Q: The target is flavodoxin: MADQTLIVYYSWSGNTRKVARIIHEIVGGDIVELEPEEPYPKSYNATLERAKREIQSGYRPPLKTKIEKIETYGTVFIGSPNWWGTIAPPITSFLSQYNLSGKTIAPFFTHGGGGLQRMLDDLKKLCPNAKILQPFVVYGGGRGNLKDRVYRWLVEIGVVGR

The starting nanobody, numbered sequentially along its chain, is: QVQLQESGGGLVQPGGSLRLSCAASGSGFSLLYMGWYRQPPGKQREWVATITSEGSTNYADSVKGRFAISRDNAKNTVYLQMNDLKPEDTAVYYCNAYGLDEGSWGQGTQVTVSS

Predicted starting complex, target first:
Amino acid sequence: MADQTLIVYYSWSGNTRKVARIIHEIVGGDIVELEPEEPYPKSYNATLERAKREIQSGYRPPLKTKIEKIETYGTVFIGSPNWWGTIAPPITSFLSQYNLSGKTIAPFFTHGGGGLQRMLDDLKKLCPNAKILQPFVVYGGGRGNLKDRVYRWLVEIGVVGR
Amino acid sequence: QVQLQESGGGLVQPGGSLRLSCAASGSGFSLLYMGWYRQPPGKQREWVATITSEGSTNYADSVKGRFAISRDNAKNTVYLQMNDLKPEDTAVYYCNAYGLDEGSWGQGTQVTVSS
Repeated sequence: MADQTLIVYYSWSGNTRKVARIIHEIVGGDIVELEPEEPYPKSYNATLERAKREIQSGYRPPLKTKIEKIETYGTVFIGSPNWWGTIAPPITSFLSQYNLSGKTIAPFFTHGGGGLQRMLDDLKKLCPNAKILQPFVVYGGGRGNLKDRVYRWLVEIGVVGR
Repeated sequence: QVQLQESGGGLVQPGGSLRLSCAASGSGFSLLYMGWYRQPPGKQREWVATITSEGSTNYADSVKGRFAISRDNAKNTVYLQMNDLKPEDTAVYYCNAYGLDEGSWGQGTQVTVSS
């Protein structure tokens, strides 16, 4: 009976949020932004430094966000910025707190220049028993054709009919 | 954030070499991951090489063995040594600095490989 769609993401810059909102516009379902209990700073350099320390130490920040009835979702879109070559710590916290076994995961990633790097591999390590689809990967918040690119991706991964 | 300026582009014959430089100003250079991208005529910008703040390197398949990325944190500079250049290496080359999902970019330097 897990037939609903969840879109869960973390966004600091707004780039990942923009992609998440476009996915939601196309596929519907529930959309949730992860909020760590301690927000990251507004300063780029301060966030850069804290993110590096957290990733290097394996720190999993506590989340304010609670997702009720995770079992009702069969398809979960998971969105993260590329931070230091990997998924952002709030996404790691979410993946460690919820059982996604048996679900279909559709990743979407934003980056500042590094592309995919370790993001997919690290996601897979935290969800070994989920079906993980081909990710959507985009620089920054995309360009004027972003919605068309997202739509084509959704067709390619079989979420949207031809 | 850092501000980036590329230099060292030019016209070179096939088989030749060029060394691109990317000078950074501002704070935080030694923490950042640095990369080179290129935009061939009429094509989208494509990744060429990345060097981490720790010095680890990675390359696109099309340039492995011919290009070498390096950094000098004391001079806030990243380099791209390009050897055995081919006509398909013709592009505007861009330097990029990042750690999050927003990057800083230079204005680019033209590399033209032609007989």

All structures and binding outcomes here are computed, and none is measured.

Round one mutates the binder's CDR3 with N96R and E102Y. What happens?

A: The design ranks far worse, with no reliable binding pose. Asn96 originally hydrogen-bonds to the backbone of the target's Gly112, while Glu102 touches its Ser13 and Tyr44. Both replacements are bulkier and may crowd the site.

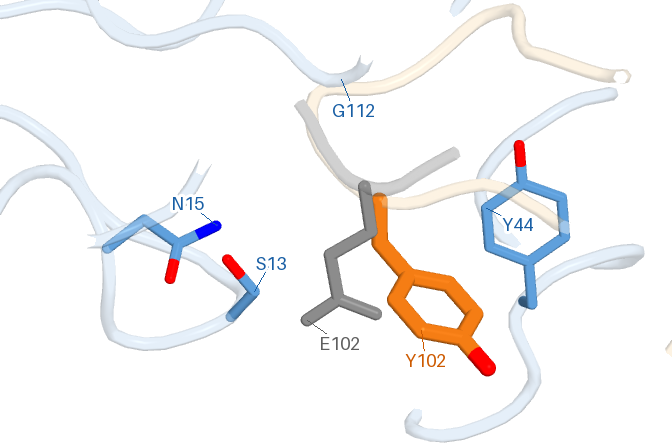
E102Y near the target's Ser13 and Tyr44, with the old side chain gray, the new one orange and target residues blue. Dashes in these pictures mark polar contacts in a single prediction; the text follows the consensus of the predictions, so the two can differ.

Q: What about Y98D and D101T, also in CDR3?

A: They come out far behind in the prediction, and the placement is uncertain. Tyr98 normally lies against the target's Gly112, Gly113 and Gly114, a flat stretch that suits a ring. Asp101 hydrogen-bonds to the target's Ser13, Asn15 and Thr110. Either loss could matter.

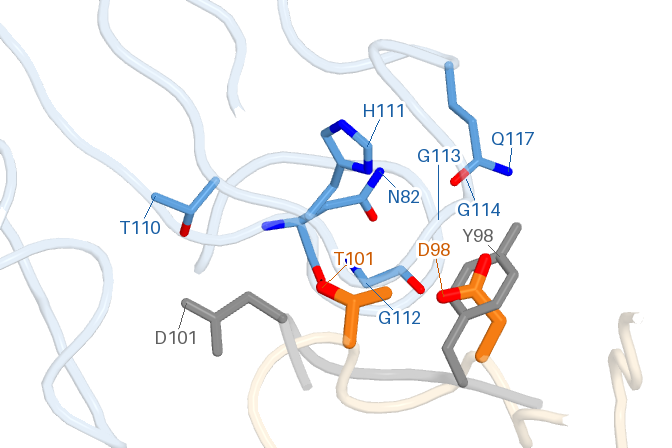
Y98D and D101T near the target's Thr110, Gly113 and Gly114.

Q: Round three pairs Y98T with L100M. How does it fare?

A: It is far inferior by the score, with no dependable pose. The binder's Leu100 sits in a largely hydrophobic pocket formed by the target's Trp12, Tyr44, Thr47, Leu48 and Trp83. Methionine keeps the greasy character but changes the shape, and threonine removes the ring at 98.

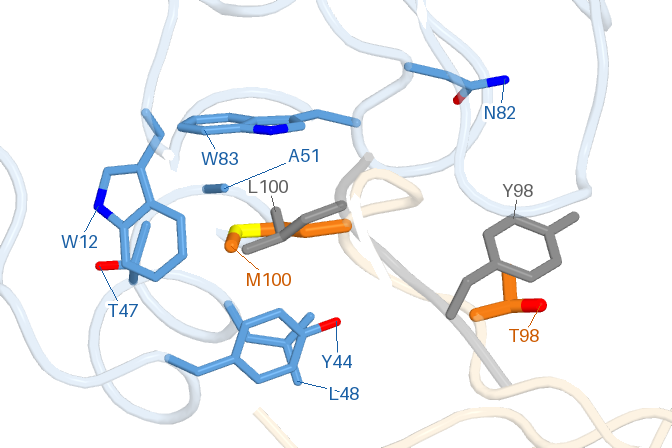
Y98T and L100M near the target's Trp12, Leu48 and Trp83.

Q: And Y33E in CDR1 with N96D?

A: Predicted binding is much weaker, and no pose is convincing. Tyr33 ordinarily rests against the target's Trp84, where glutamate is probably a poor substitute. Aspartate at 96 also lacks the amide hydrogens that asparagine can offer the target's Gly112 backbone.

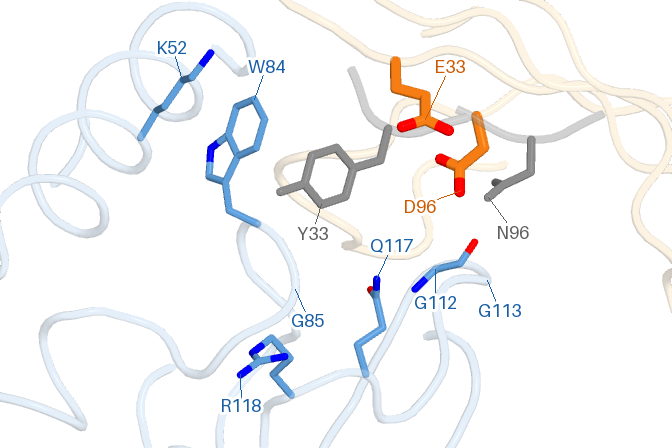
Y33E and N96D near the target's Trp84 and Gly112.

Q: What do G99I and L100Y do in CDR3?

A: The design ranks far worse and has no trustworthy pose. Gly99 forms a backbone-to-backbone hydrogen bond with the target's Trp84. A branched side chain could disturb that close approach, and tyrosine may be too large for the pocket around Leu100.

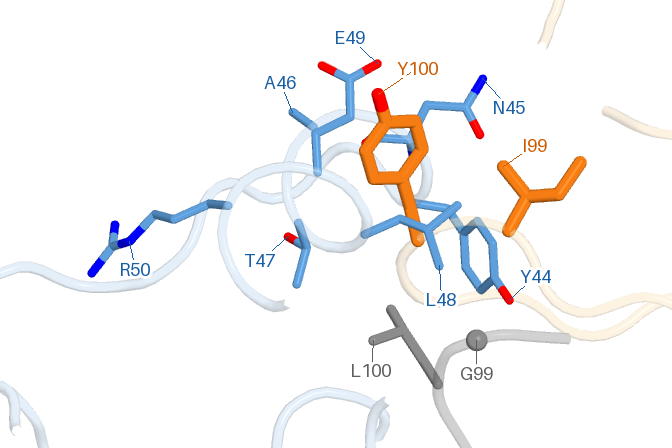
G99I and L100Y laid onto the earlier pose, near the target's Tyr44 and Leu48.

Q: How about L100T with G103L?

A: This pair falls far behind in the prediction, again without a credible pose. Threonine is smaller and more polar than the leucine in the pocket. Gly103 only grazes the target's Gly112 and Tyr139, but there may be no room for a side chain there.

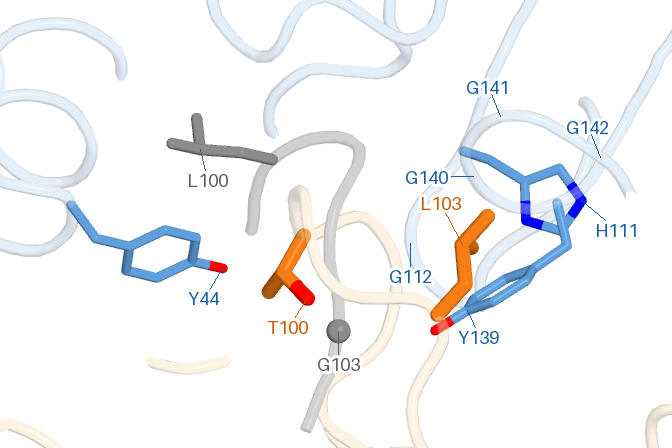
L100T and G103L laid onto the earlier pose, near the target's Tyr44, Gly112 and Tyr139.

Q: Round seven tries D101G and E102I. What is the result?

A: It ranks better and becomes the best design so far. Gly101 trades aspartate's contacts for backbone hydrogen bonds to the target's Asn82 and Gly112, while the binder's Leu100 loses its own bond to Gly112. Ile102 lies against the target's Trp12 and Ser13, plausibly a better setting for a hydrophobic side chain than a charged one. The binder's Leu31 also gains contacts with the target's Leu48 and Trp84. Neither mutation can be credited alone.

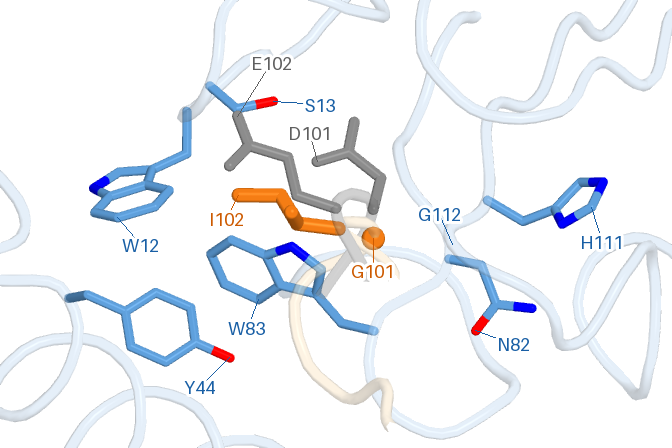
D101G and E102I near the target's Trp12, Ser13, Asn82 and Gly112.

Q: Building on that, what do S27H in CDR1 and L100F give?

A: A design far inferior by the score, with no reliable placement. The changes put at risk Ser27's hydrogen bond to the target's Asn45 and Leu100's fit in the pocket. Phenylalanine is hydrophobic, but its rigid ring may be the wrong shape.

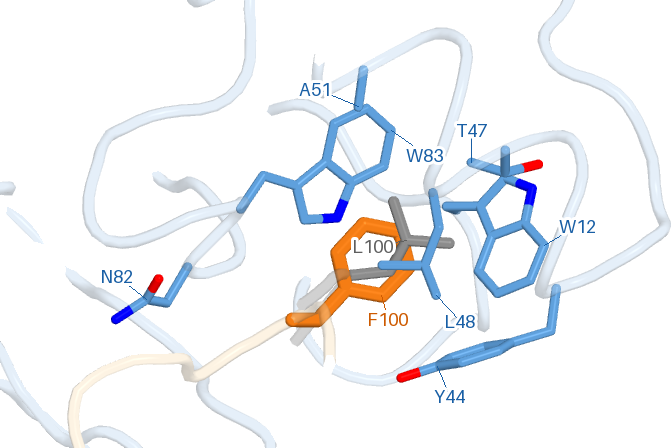
L100F near the target's Trp12, Tyr44 and Trp83.

Q: And L31P in CDR1 with G101D, which restores the aspartate?

A: The design comes out ahead in the prediction, so both mutations are kept. Asp101 recovers its hydrogen bonds to the target's Ser13, Asn15 and Thr110, and packs against Pro81 and His111. This polar niche seems to suit a carboxylate, although round seven shows that it can do without one.

Pro31 gives up leucine's contacts with the target's Leu48 and Glu49 and only brushes the surface. Meanwhile the binder's Phe29 reaches the target's Glu49 and Tyr33 bonds to the Trp84 backbone, while Ser27 loses its bond to Asn45. Proline may be reshaping CDR1.

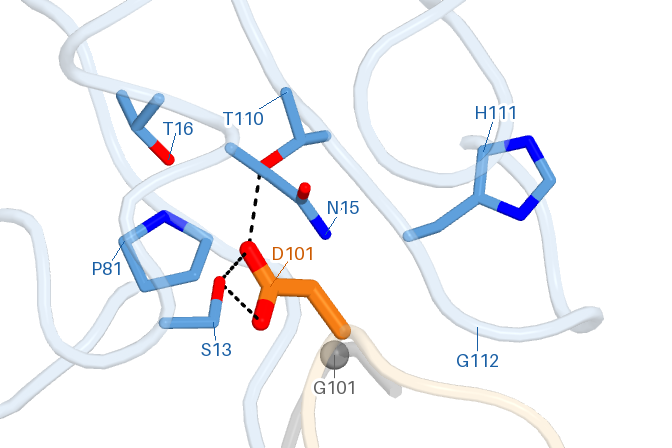
G101D near the target's Ser13, Asn15 and Thr110.

Q: Round ten combines M34L in CDR1 with I102E. Where does it land?

A: It ranks worse than the best design so far. Position 34 has no consistent target contact either way. Glu102 still touches the target's Ser13 and adds a backbone hydrogen bond to Tyr44, and the binder's Leu100 regains its bond to Gly112, but Phe29 leaves the target's Glu49. The contacts do not clearly explain the drop.

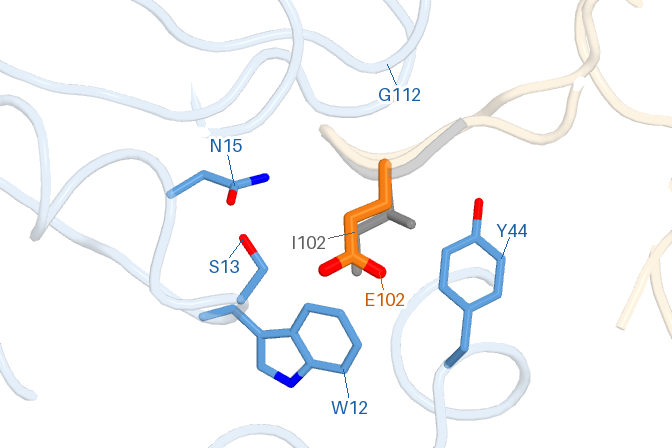
I102E near the target's Trp12, Ser13 and Tyr44.

Q: What happens with L32R in CDR1 and L100S?

A: The nanobody is predicted to bind much more weakly, and its position is unresolved. Leu32 normally meets the target's Leu48, which also lines the pocket for the binder's Leu100. Charged and polar replacements probably serve this hydrophobic patch poorly.

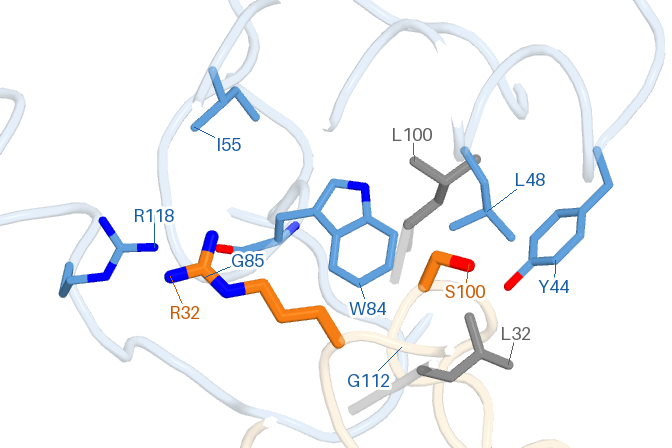
L32R and L100S laid onto the earlier pose, near the target's Tyr44, Leu48 and Trp84.

Q: And T52L in CDR2 with Y98P?

A: They rank far worse. Leu52 just skims the target's Gln117, where threonine had no lasting contact. Pro98 still touches the target's Gly112 and Gly113, but loses tyrosine's contact with Gly114 and its hydrogen bond to Gln117. In CDR1, Phe29 and Leu32 lose packing and Tyr33 loses its hydrogen bond, though it now touches the target's Gly114. This suggests a disturbance that spreads across the interface.

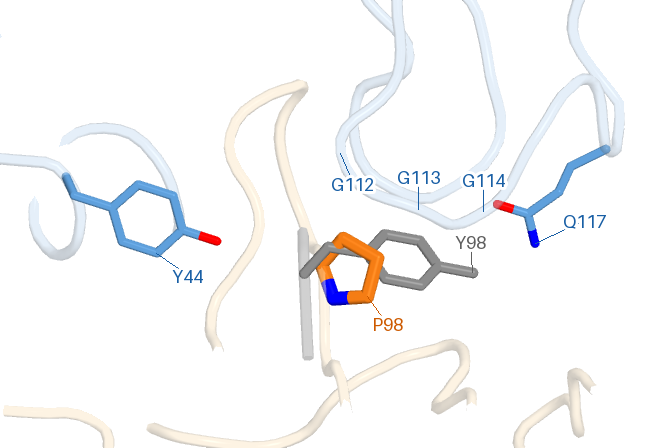
Y98P near the target's Gly112, Gly113, Gly114 and Gln117.

Q: How do S53T in CDR2 and L100A compare?

A: They come out far behind in the prediction, with no convincing pose. Ser53 hydrogen-bonds to the target's Lys52, and threonine retains a hydroxyl. Alanine would leave much of the Leu100 pocket empty, making it the likelier cause, though that is not isolated.

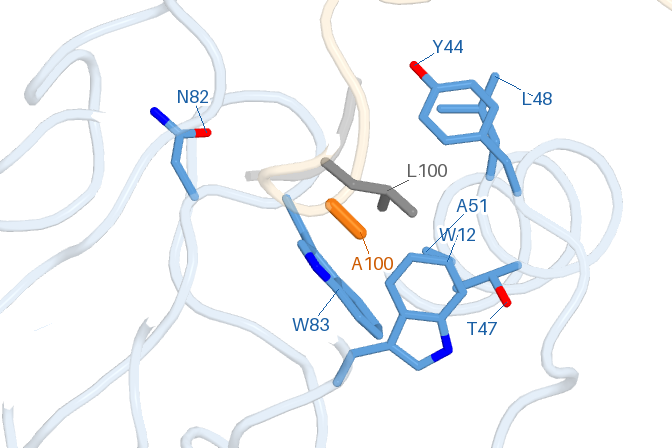
L100A near the target's Trp12, Leu48 and Trp83.

Q: Round fourteen makes F29R and S30Y in CDR1. What follows?

A: The design is superior by the score and becomes the best design so far. Arg29 keeps the packing against the target's Glu49 and adds a backbone hydrogen bond, with a charge that may suit this acidic neighbor. Tyr30 exchanges serine's hydrogen bonds to Glu49 for broad contact with the target's Glu49, Lys52 and Trp84. The binder's Leu32 also reaches Trp84, and Ile102 gains a backbone bond to the target's Tyr44, while Ser53 loses its bond to Lys52. The wider packing plausibly outweighs those losses.

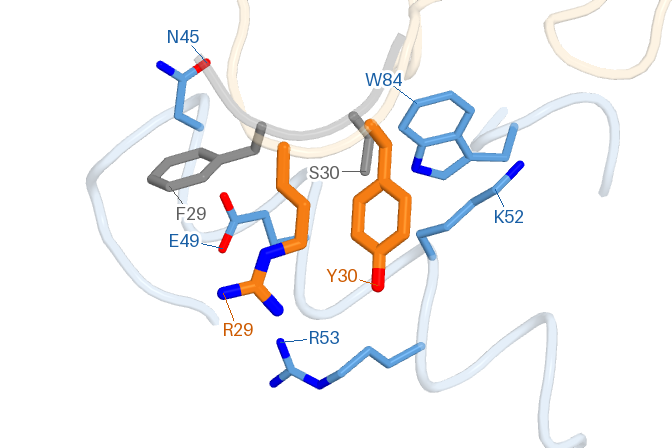
F29R and S30Y near the target's Glu49, Lys52 and Trp84.

Q: What about P31T with I102N?

A: That ranks worse. Thr31, like proline, makes only glancing contact. Asn102 rests against the target's Tyr44 but loses the backbone bond to it and the packing on Ser13. The binder's Arg29 swaps its backbone bond to the target's Glu49 for a salt bridge, and Tyr98 no longer packs against Gln117. As in round ten, a polar residue at 102 accompanies a decline, but a second mutation clouds the cause.

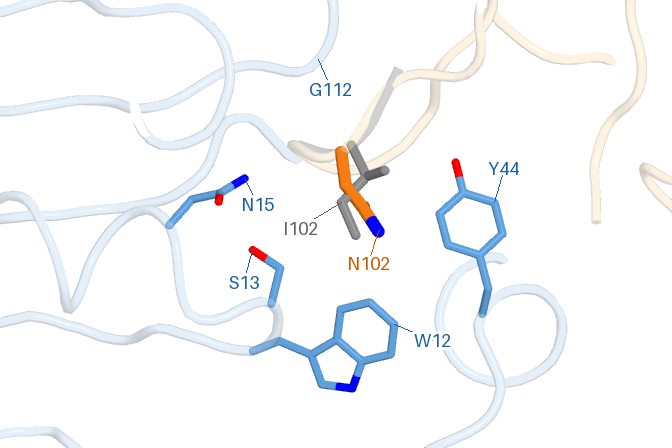
I102N near the target's Trp12, Ser13 and Tyr44.

Q: Which design is best overall?

A: The one from round fourteen, carrying F29R, S30Y, L31P and E102I. It ranks far better than the start, and its interface is confidently predicted.

Its sequence is: QVQLQESGGGLVQPGGSLRLSCAASGSGRYPLYMGWYRQPPGKQREWVATITSEGSTNYADSVKGRFAISRDNAKNTVYLQMNDLKPEDTAVYYCNAYGLDIGSWGQGTQVTVSS

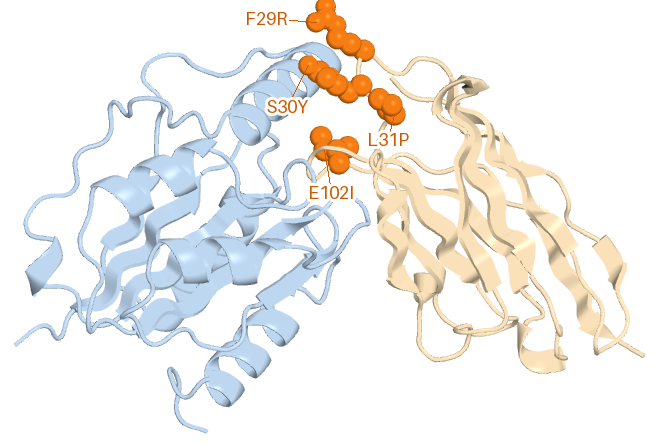
The final complex, with the target pale blue, the binder pale orange and the side chains that differ from the start as orange spheres.

Q: What does this target want from a binder?

A: The predictions favor a CDR3 with leucine at 100 in the hydrophobic pocket, glycine at 99 beside the target's Trp84, and tyrosine at 98 across its glycine stretch. The best design also has Asp101 in the polar niche, hydrophobic Ile102 by the target's Ser13, and Asn96 bonded to its Gly112.

In CDR1, the predictions favor Arg29 by the target's Glu49, with Tyr30, Leu32 and Tyr33 gathered around its Trp84. The binder's Glu54 adds a salt bridge to the target's Lys52, and framework residues Tyr37 and Trp105 bond to its Gly113 and Tyr139, though these three are never varied.

Because mutations come in pairs, individual roles remain inferences. The clearest warning is against replacing Leu100 or Tyr98: every such design ranks far worse. Changing Asn96, or putting charges at 32 or 33, also looks unfavorable.